# Fitting a minibinder to a terpene synthase surface

A single tyrosine lies among the aliphatic, polar and charged side chains of this largely helical site. The target is a terpene synthase, metal-binding domain-containing protein from Cynara cardunculus var. scolymus, possibly just one domain of it.

Target sequence: MAYRSYYTKEMVKEYTRNLLTEAKWVKEGYIPTIEEHMSVTLVTCAYAMIIAKCYVHGHDSVTEDTFKWVSTYPPLVKASCLILRLMDDIATYKEEQERNHCASSIQCYMKQHGVSEEETREVFSKQVEDAWKVINQESLRPTDVPMPLLMPPINLARVCDELYSRGDDYNHAGKEMIHCIESLLVNPINL

Starting binder, 63 residues with three helices: SLERAIEFFESLIERWSDGVSTDDIQRRFDDYVDDFPDDDDDDDVDELFIFAFRLIEFKRELR

Structure prediction before any mutation:
Amino acid sequence: MAYRSYYTKEMVKEYTRNLLTEAKWVKEGYIPTIEEHMSVTLVTCAYAMIIAKCYVHGHDSVTEDTFKWVSTYPPLVKASCLILRLMDDIATYKEEQERNHCASSIQCYMKQHGVSEEETREVFSKQVEDAWKVINQESLRPTDVPMPLLMPPINLARVCDELYSRGDDYNHAGKEMIHCIESLLVNPINL
Amino acid sequence: SLERAIEFFESLIERWSDGVSTDDIQRRFDDYVDDFPDDDDDDDVDELFIFAFRLIEFKRELR
């Protein structure tokens, strides 16, 4: 039964659809609401696909239900994606303002609510804290997915926190995170 | 393969630049993805992930 192939194809199609939405936003000069932005960029941050790839090479308990679970963006997965999205956007905002590409979540929030960058950072920091509370709560509750299969989304959130909270040596944490994501997806041996 | 994916992306950029609808571009992505092998071989599944993440560079070309 080729369920890994089936669910991977569906995830890749969802990923490309959301990338096309981002490309359309850039072409049109459109700055979405924070809600529109997140509905697209939580997908294009690629964490759900990285988690799914960990399952391709991972634990013997992986089943079709495992792939269904990750693809629905359950609370644990969504919280992990949100932590990445918010922390990366906070860390890279100034550098990305110099480039002509899709609006960041900070830019979208500032425009929508008429608030400063500092106010937006405070809101996003609170949302990151709340996402960690979700991860902590969900890690103590058995789900239909065996506990070892909950570790990829937990560990990716921990890696994200590690990279973005370091000092001088990681001033380009956003670029390092992108390279890490590419390495995890291009090199199947390094899972 | 990587060369095949690059050729696909270049063709898509031309169609996007020519004003082809977003729906048509999405259909071409879907058709390309559906053409990958329908098996659970680790290498075949990994090729799907590689294709998806090569889009990081591709999205700069869609501007």

All structures and binding outcomes here are computed, not measured. Each trial makes one or more swaps in the reference, the best binder so far.

## 1. Val45Leu

Relative to the reference, Val45Leu makes a better predicted binder and is kept. On binder helix 3, valine touches target Ser5 and Val56. Leucine also reaches target Arg4, so its extra carbon probably fills the space more fully.

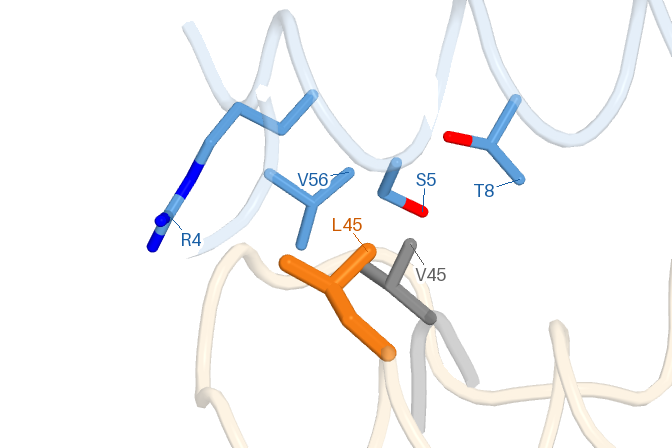
Val45Leu, with the old side chain gray, the new one orange, and target Arg4, Ser5, Thr8 and Val56 blue. These views use one predicted model apiece and draw its polar contacts as dashes; the text goes by what most predictions agree on, which may be fewer bonds.

## 2. Asp38Ser + Lys59Gln

With Asp38Ser + Lys59Gln, the modelled hold on the target is about unchanged, and the reference stands. Loop position 38 trades a salt bridge to target Lys9 for a hydrogen bond, as does helix 3 position 59 with target Glu22. Neutral polar partners appear adequate.

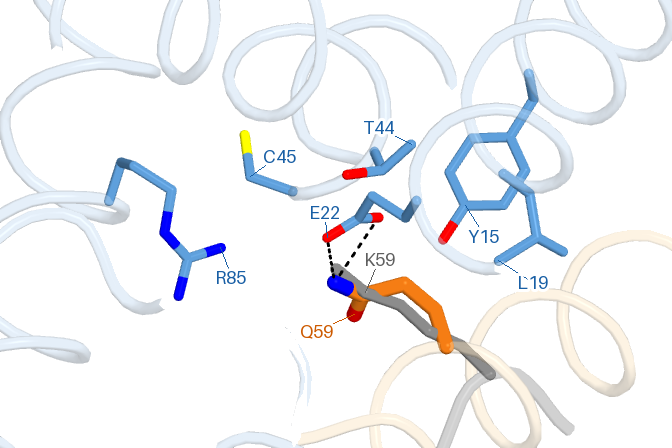
Lys59Gln near target Leu19, Glu22, Thr44 and Arg85.

## 3. Ile25Trp + Arg60Met

If Ile25Trp + Arg60Met is introduced, the prediction is impaired binding, so neither swap stays. On helix 2, tryptophan meets target Leu20 just as isoleucine does. On helix 3, methionine reaches target Ile178, where arginine has no stable partner. These contacts do not explain the loss.

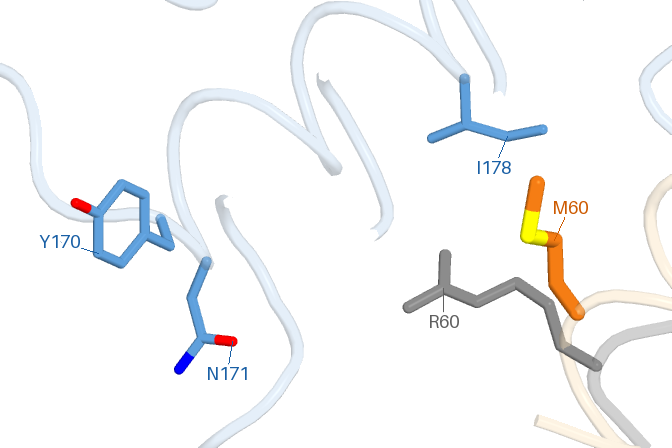
Arg60Met near target Tyr170, Asn171 and Ile178.

## 4. Phe29Glu + Asp38Phe

Phe29Glu + Asp38Phe greatly weakens predicted binding and is dropped. Helix 2 position 29 loses target Thr16 and Leu20, position 38 loses its salt bridge to target Lys9, and the binder shifts. Both swaps look mismatched: a charge replaces nonpolar packing, and a ring replaces a lysine's polar partner.

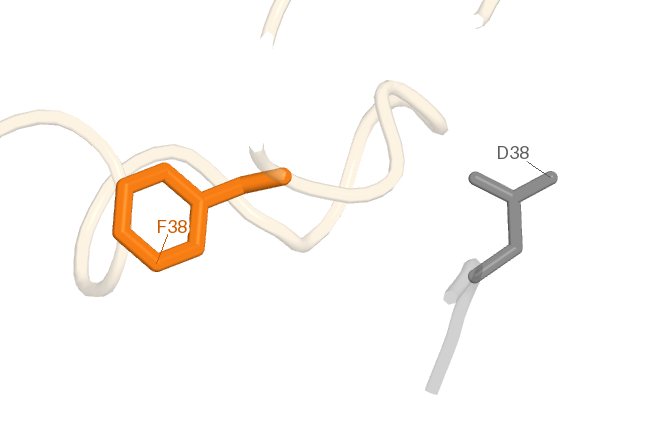
Asp38Phe, with the old binder overlaid on the new pose and no target residue close enough to draw.

## 5. Phe36Ile

Phe36Ile yields a predicted equal of the reference and is not adopted. This loop residue hydrogen-bonds to target Lys9 through its backbone both before and after, which may explain why either side chain serves.

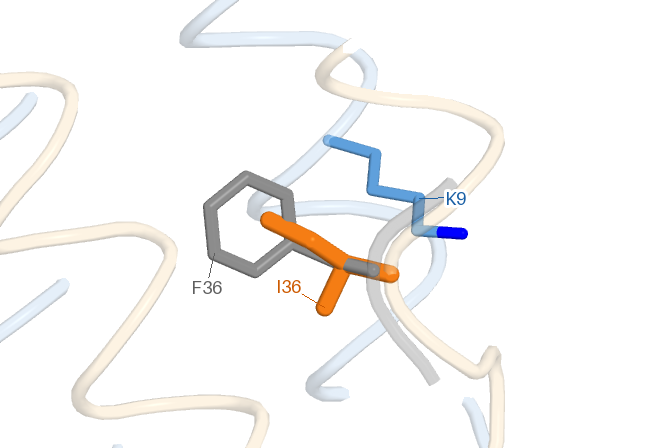
Phe36Ile beside target Lys9.

## 6. Phe51Gly

With Phe51Gly, the computed hold loosens, so phenylalanine stays. Its ring rests against target Val12, a contact glycine cannot maintain. Glycine's flexibility may also destabilize binder helix 3.

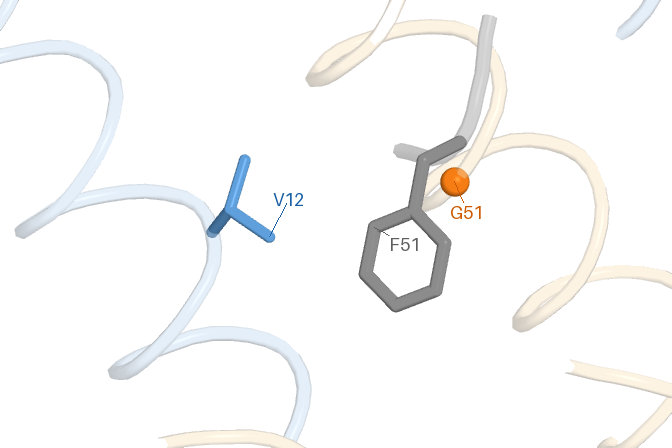
Phe51Gly beside target Val12.

## 7. Ile25Phe + Asp40Ile

If Ile25Phe + Asp40Ile is introduced, the predicted verdict is severe impairment, and the pair is discarded. Binder Phe25 adds target Thr16 to its Leu20 contact. In the binder's loop, Asp40 bonds to the backbone of target Tyr3, Arg4 and Ser5 and pairs with Arg4's charge, whereas isoleucine merely touches Ser5. Either the lost network or the added bulk could be responsible.

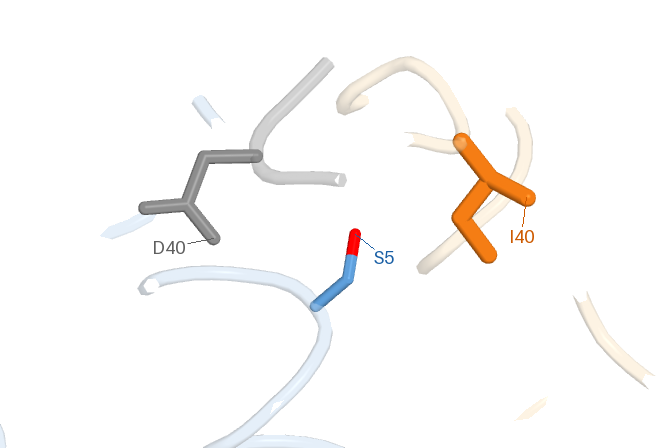
Asp40Ile near target Ser5, with the old binder overlaid on the new pose.

## 8. Leu48Tyr

Leu48Tyr sharply weakens modelled binding and is rejected. This helix 3 position keeps target Thr8 and gains Lys9, but binder Phe36 and Pro37 lose their backbone hydrogen bonds to the target. The larger ring may displace that loop.

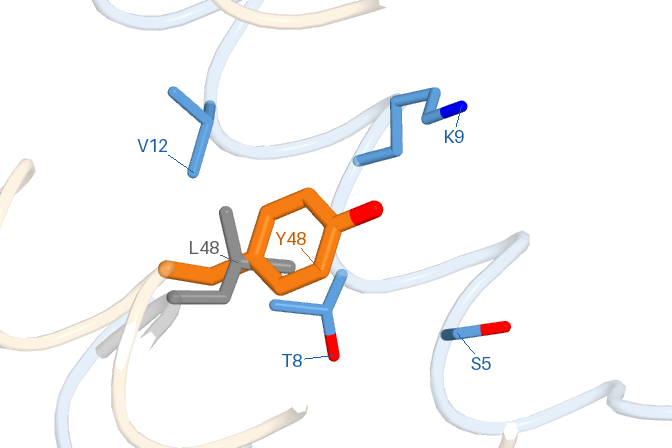
Leu48Tyr among target Ser5, Thr8, Lys9 and Val12.

## 9. Phe29Ile + Arg63Leu

Relative to the reference, Phe29Ile + Arg63Leu gives a better predicted binder, and both swaps carry forward. Position 29 keeps target Thr16 but releases Leu20. At the binder's tail, arginine sits near the like charge of target Arg99, while leucine lies against target Glu22, Ala23 and Val26. Replacing repulsion with packing plausibly helps, though neither swap is tested alone.

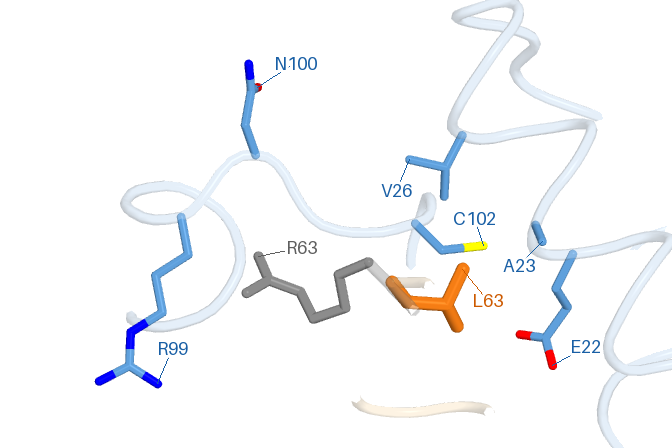
Arg63Leu near target Glu22, Ala23, Val26 and Arg99.

## 10. Asp40Met + Leu63Ile

With Asp40Met + Leu63Ile, the predicted hold is much the same, and neither is retained. Methionine gives up aspartate's side-chain hydrogen bonds but touches target Ser5 and Lys9, bonding to Ser5 through its own backbone. Binder Ile63 exchanges target Ala23 for Cys102. The aspartate's network therefore seems replaceable.

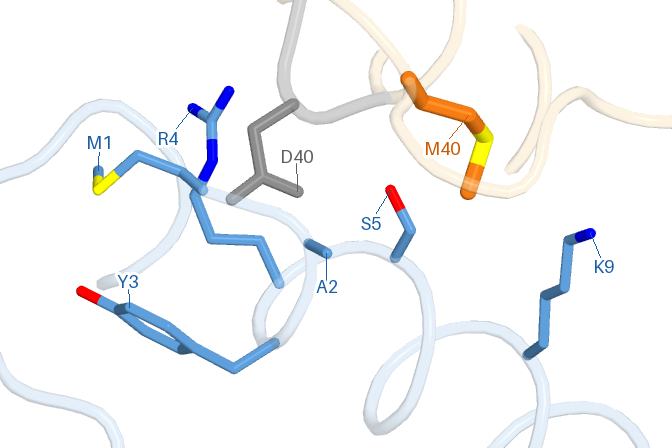
Asp40Met near target Ala2, Tyr3, Arg4, Ser5 and Lys9.

## 11. Asp38Ser + Asp42Glu

If Asp38Ser + Asp42Glu is introduced, no real change in binding is expected, and the reference remains. Serine again substitutes a hydrogen bond for the salt bridge to target Lys9. On binder helix 3, Asp42 rests on target His57, which glutamate only grazes, apparently at little cost.

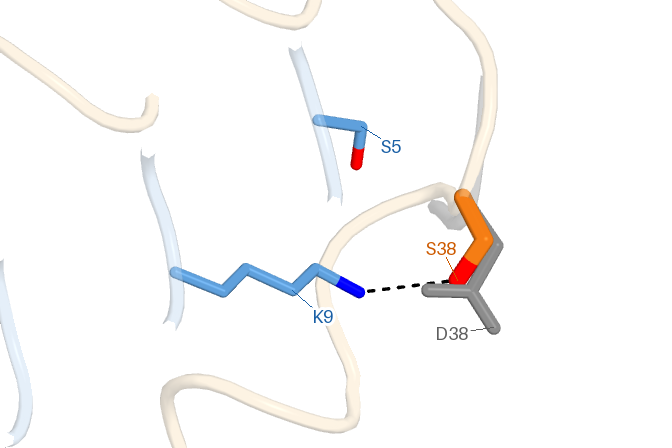
Asp38Ser beside target Ser5 and Lys9.

## 12. Leu48Ala + Lys59Ile

Leu48Ala + Lys59Ile weakens computed binding severely and is set aside. Alanine gives up most of leucine's packing against target Thr8 and Lys9. Isoleucine keeps target Leu19 but loses the salt bridge to Glu22 and, unlike glutamine, cannot offer a hydrogen bond instead. Both losses may contribute.

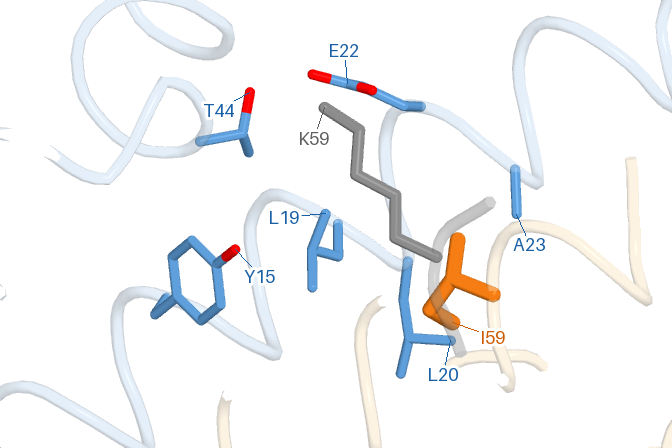
Lys59Ile near target Leu19, Leu20, Glu22 and Thr44.

## 13. Gln26Tyr + Asp38Asn

Against the reference, Gln26Tyr + Asp38Asn makes an equivalent predicted binder and is not kept. On helix 2, glutamine touches target Thr16, Arg17 and Leu20 and bonds to Arg17's backbone; tyrosine retains only the Arg17 packing. Asparagine replaces a salt bridge with hydrogen bonds to target Ser5 and Lys9. New packing by binder Phe9 may offset the losses.

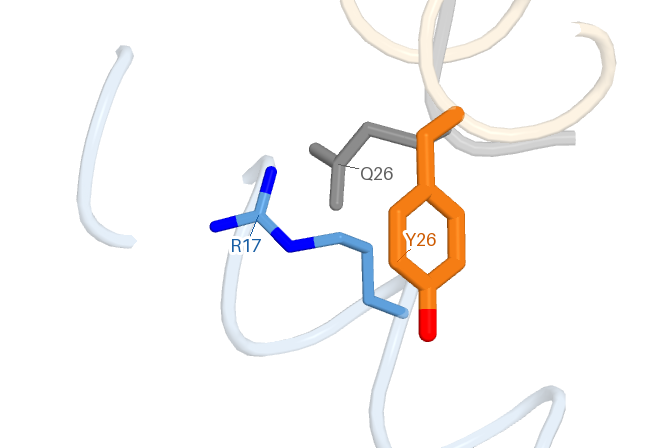
Gln26Tyr beside target Arg17, with the old binder overlaid on the new pose.

## 14. Leu45Gly + Arg60Glu

With Leu45Gly + Arg60Glu, the modelled hold loosens drastically, and the pair is dropped. Glycine abandons target Arg4, Ser5 and Val56, while position 60 loses only a glancing contact with target Ile178. Lost leucine packing would fit trial 1, but the charge reversal may also matter.

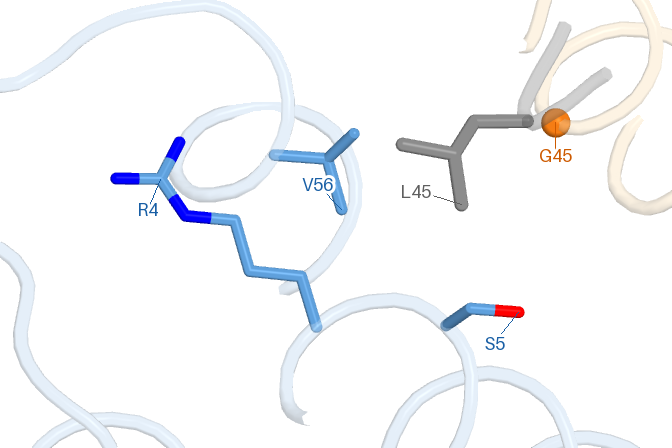
Leu45Gly near target Arg4, Ser5 and Val56.

## 15. Ile56Arg + Glu57Gln

If Ile56Arg + Glu57Gln is introduced, the prediction is improved binding, and both helix 3 swaps join the reference. Isoleucine contacts target Tyr15, Ala46, Met49 and Leu185. Arginine instead hydrogen-bonds to target Tyr15 and the Thr44 backbone and forms a salt bridge with Glu182. Position 57, previously without a steady partner, brushes that same glutamate. Adding a positive charge and removing a negative one may both suit this acidic neighbor.

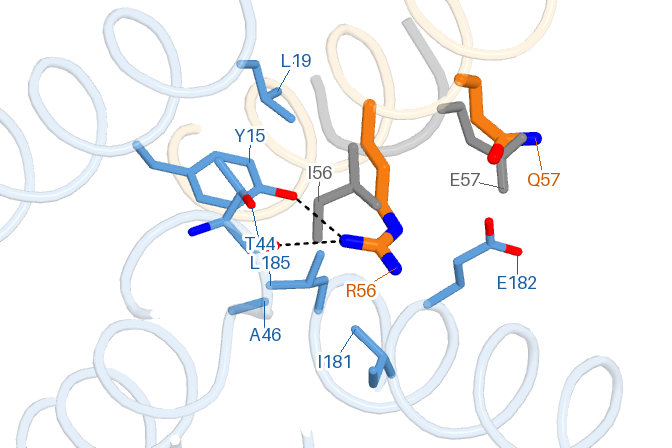
Ile56Arg + Glu57Gln near target Tyr15, Thr44, Glu182 and Leu185.

## 16. Phe36Asp + Phe49Thr

Phe36Asp + Phe49Thr greatly weakens predicted binding and is discarded. Position 36 keeps its backbone bond to target Lys9. On binder helix 3, Phe49 spans target Thr8, Met49, Lys53 and Val56, a patch threonine scarcely reaches. Losing the ring is a plausible cause, though it is not isolated.

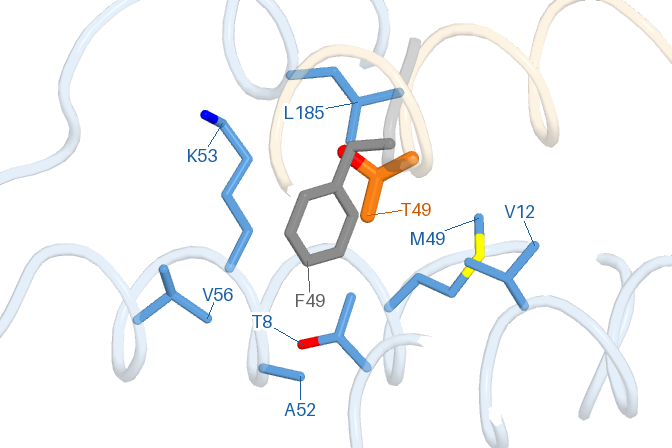
Phe49Thr among target Thr8, Met49, Lys53 and Val56.

## 17. Ile29Trp

Relative to the reference, Ile29Trp makes a far poorer predicted binder, so isoleucine stays. Both side chains touch target Thr16 and Leu20, leaving the result unexplained by contacts. Tryptophan may simply be too bulky.

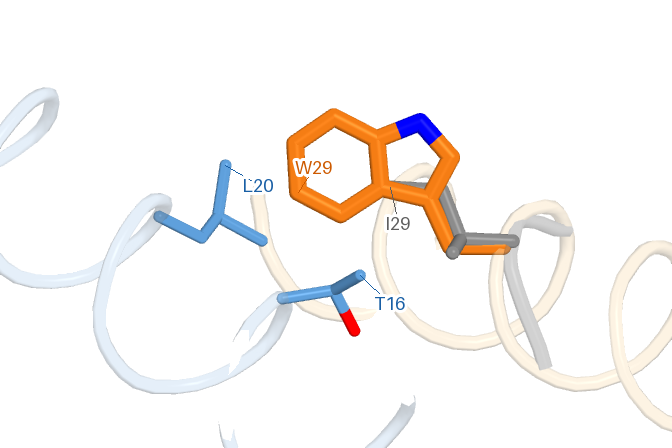
Ile29Trp beside target Thr16 and Leu20.

## The resulting design

The best design comes from trial 15 and carries Phe29Ile + Val45Leu + Ile56Arg + Glu57Gln + Arg63Leu. Its interface is confidently modelled, and it is predicted to bind far better than the starting design.

Final sequence: SLERAIEFFESLIERWSDGVSTDDIQRRIDDYVDDFPDDDDDDDLDELFIFAFRLRQFKRELL

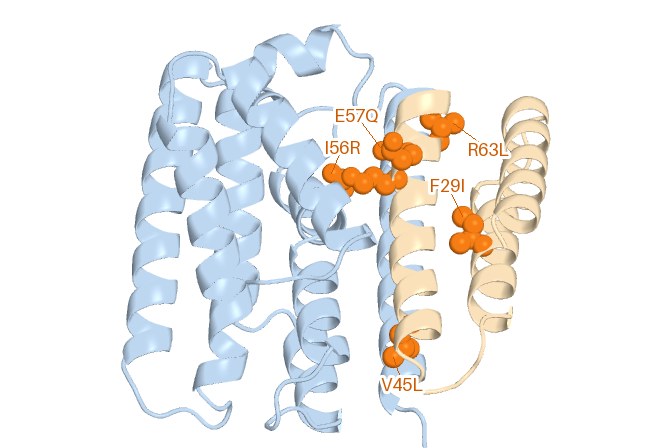
The final complex, with the target pale blue, the binder pale orange and side chains that differ from the start as orange spheres.

## What this target wants

The predictions favor well-fitted hydrophobic side chains along binder helix 3. Single swaps support leucine at 45 against target Arg4, Ser5 and Val56, leucine at 48 against target Thr8, and phenylalanine at 51. A paired swap suggests keeping the ring at 49.

Paired swaps also favor isoleucine at binder position 29, an aliphatic residue at 63, and arginine at 56 with glutamine at 57, near target Tyr15 and Glu182. Binder positions 38 and 59 accept charged or neutral hydrogen-bonding partners for target Lys9 and Glu22, respectively.

The predictions argue against tryptophan at binder position 29, tyrosine at 48 and glycine at 51. With less certainty, because the swaps come in pairs, they also disfavor aromatics at 25, glutamate at 29, nonpolar residues at 38 or 59, and small side chains at 45, 48 or 49.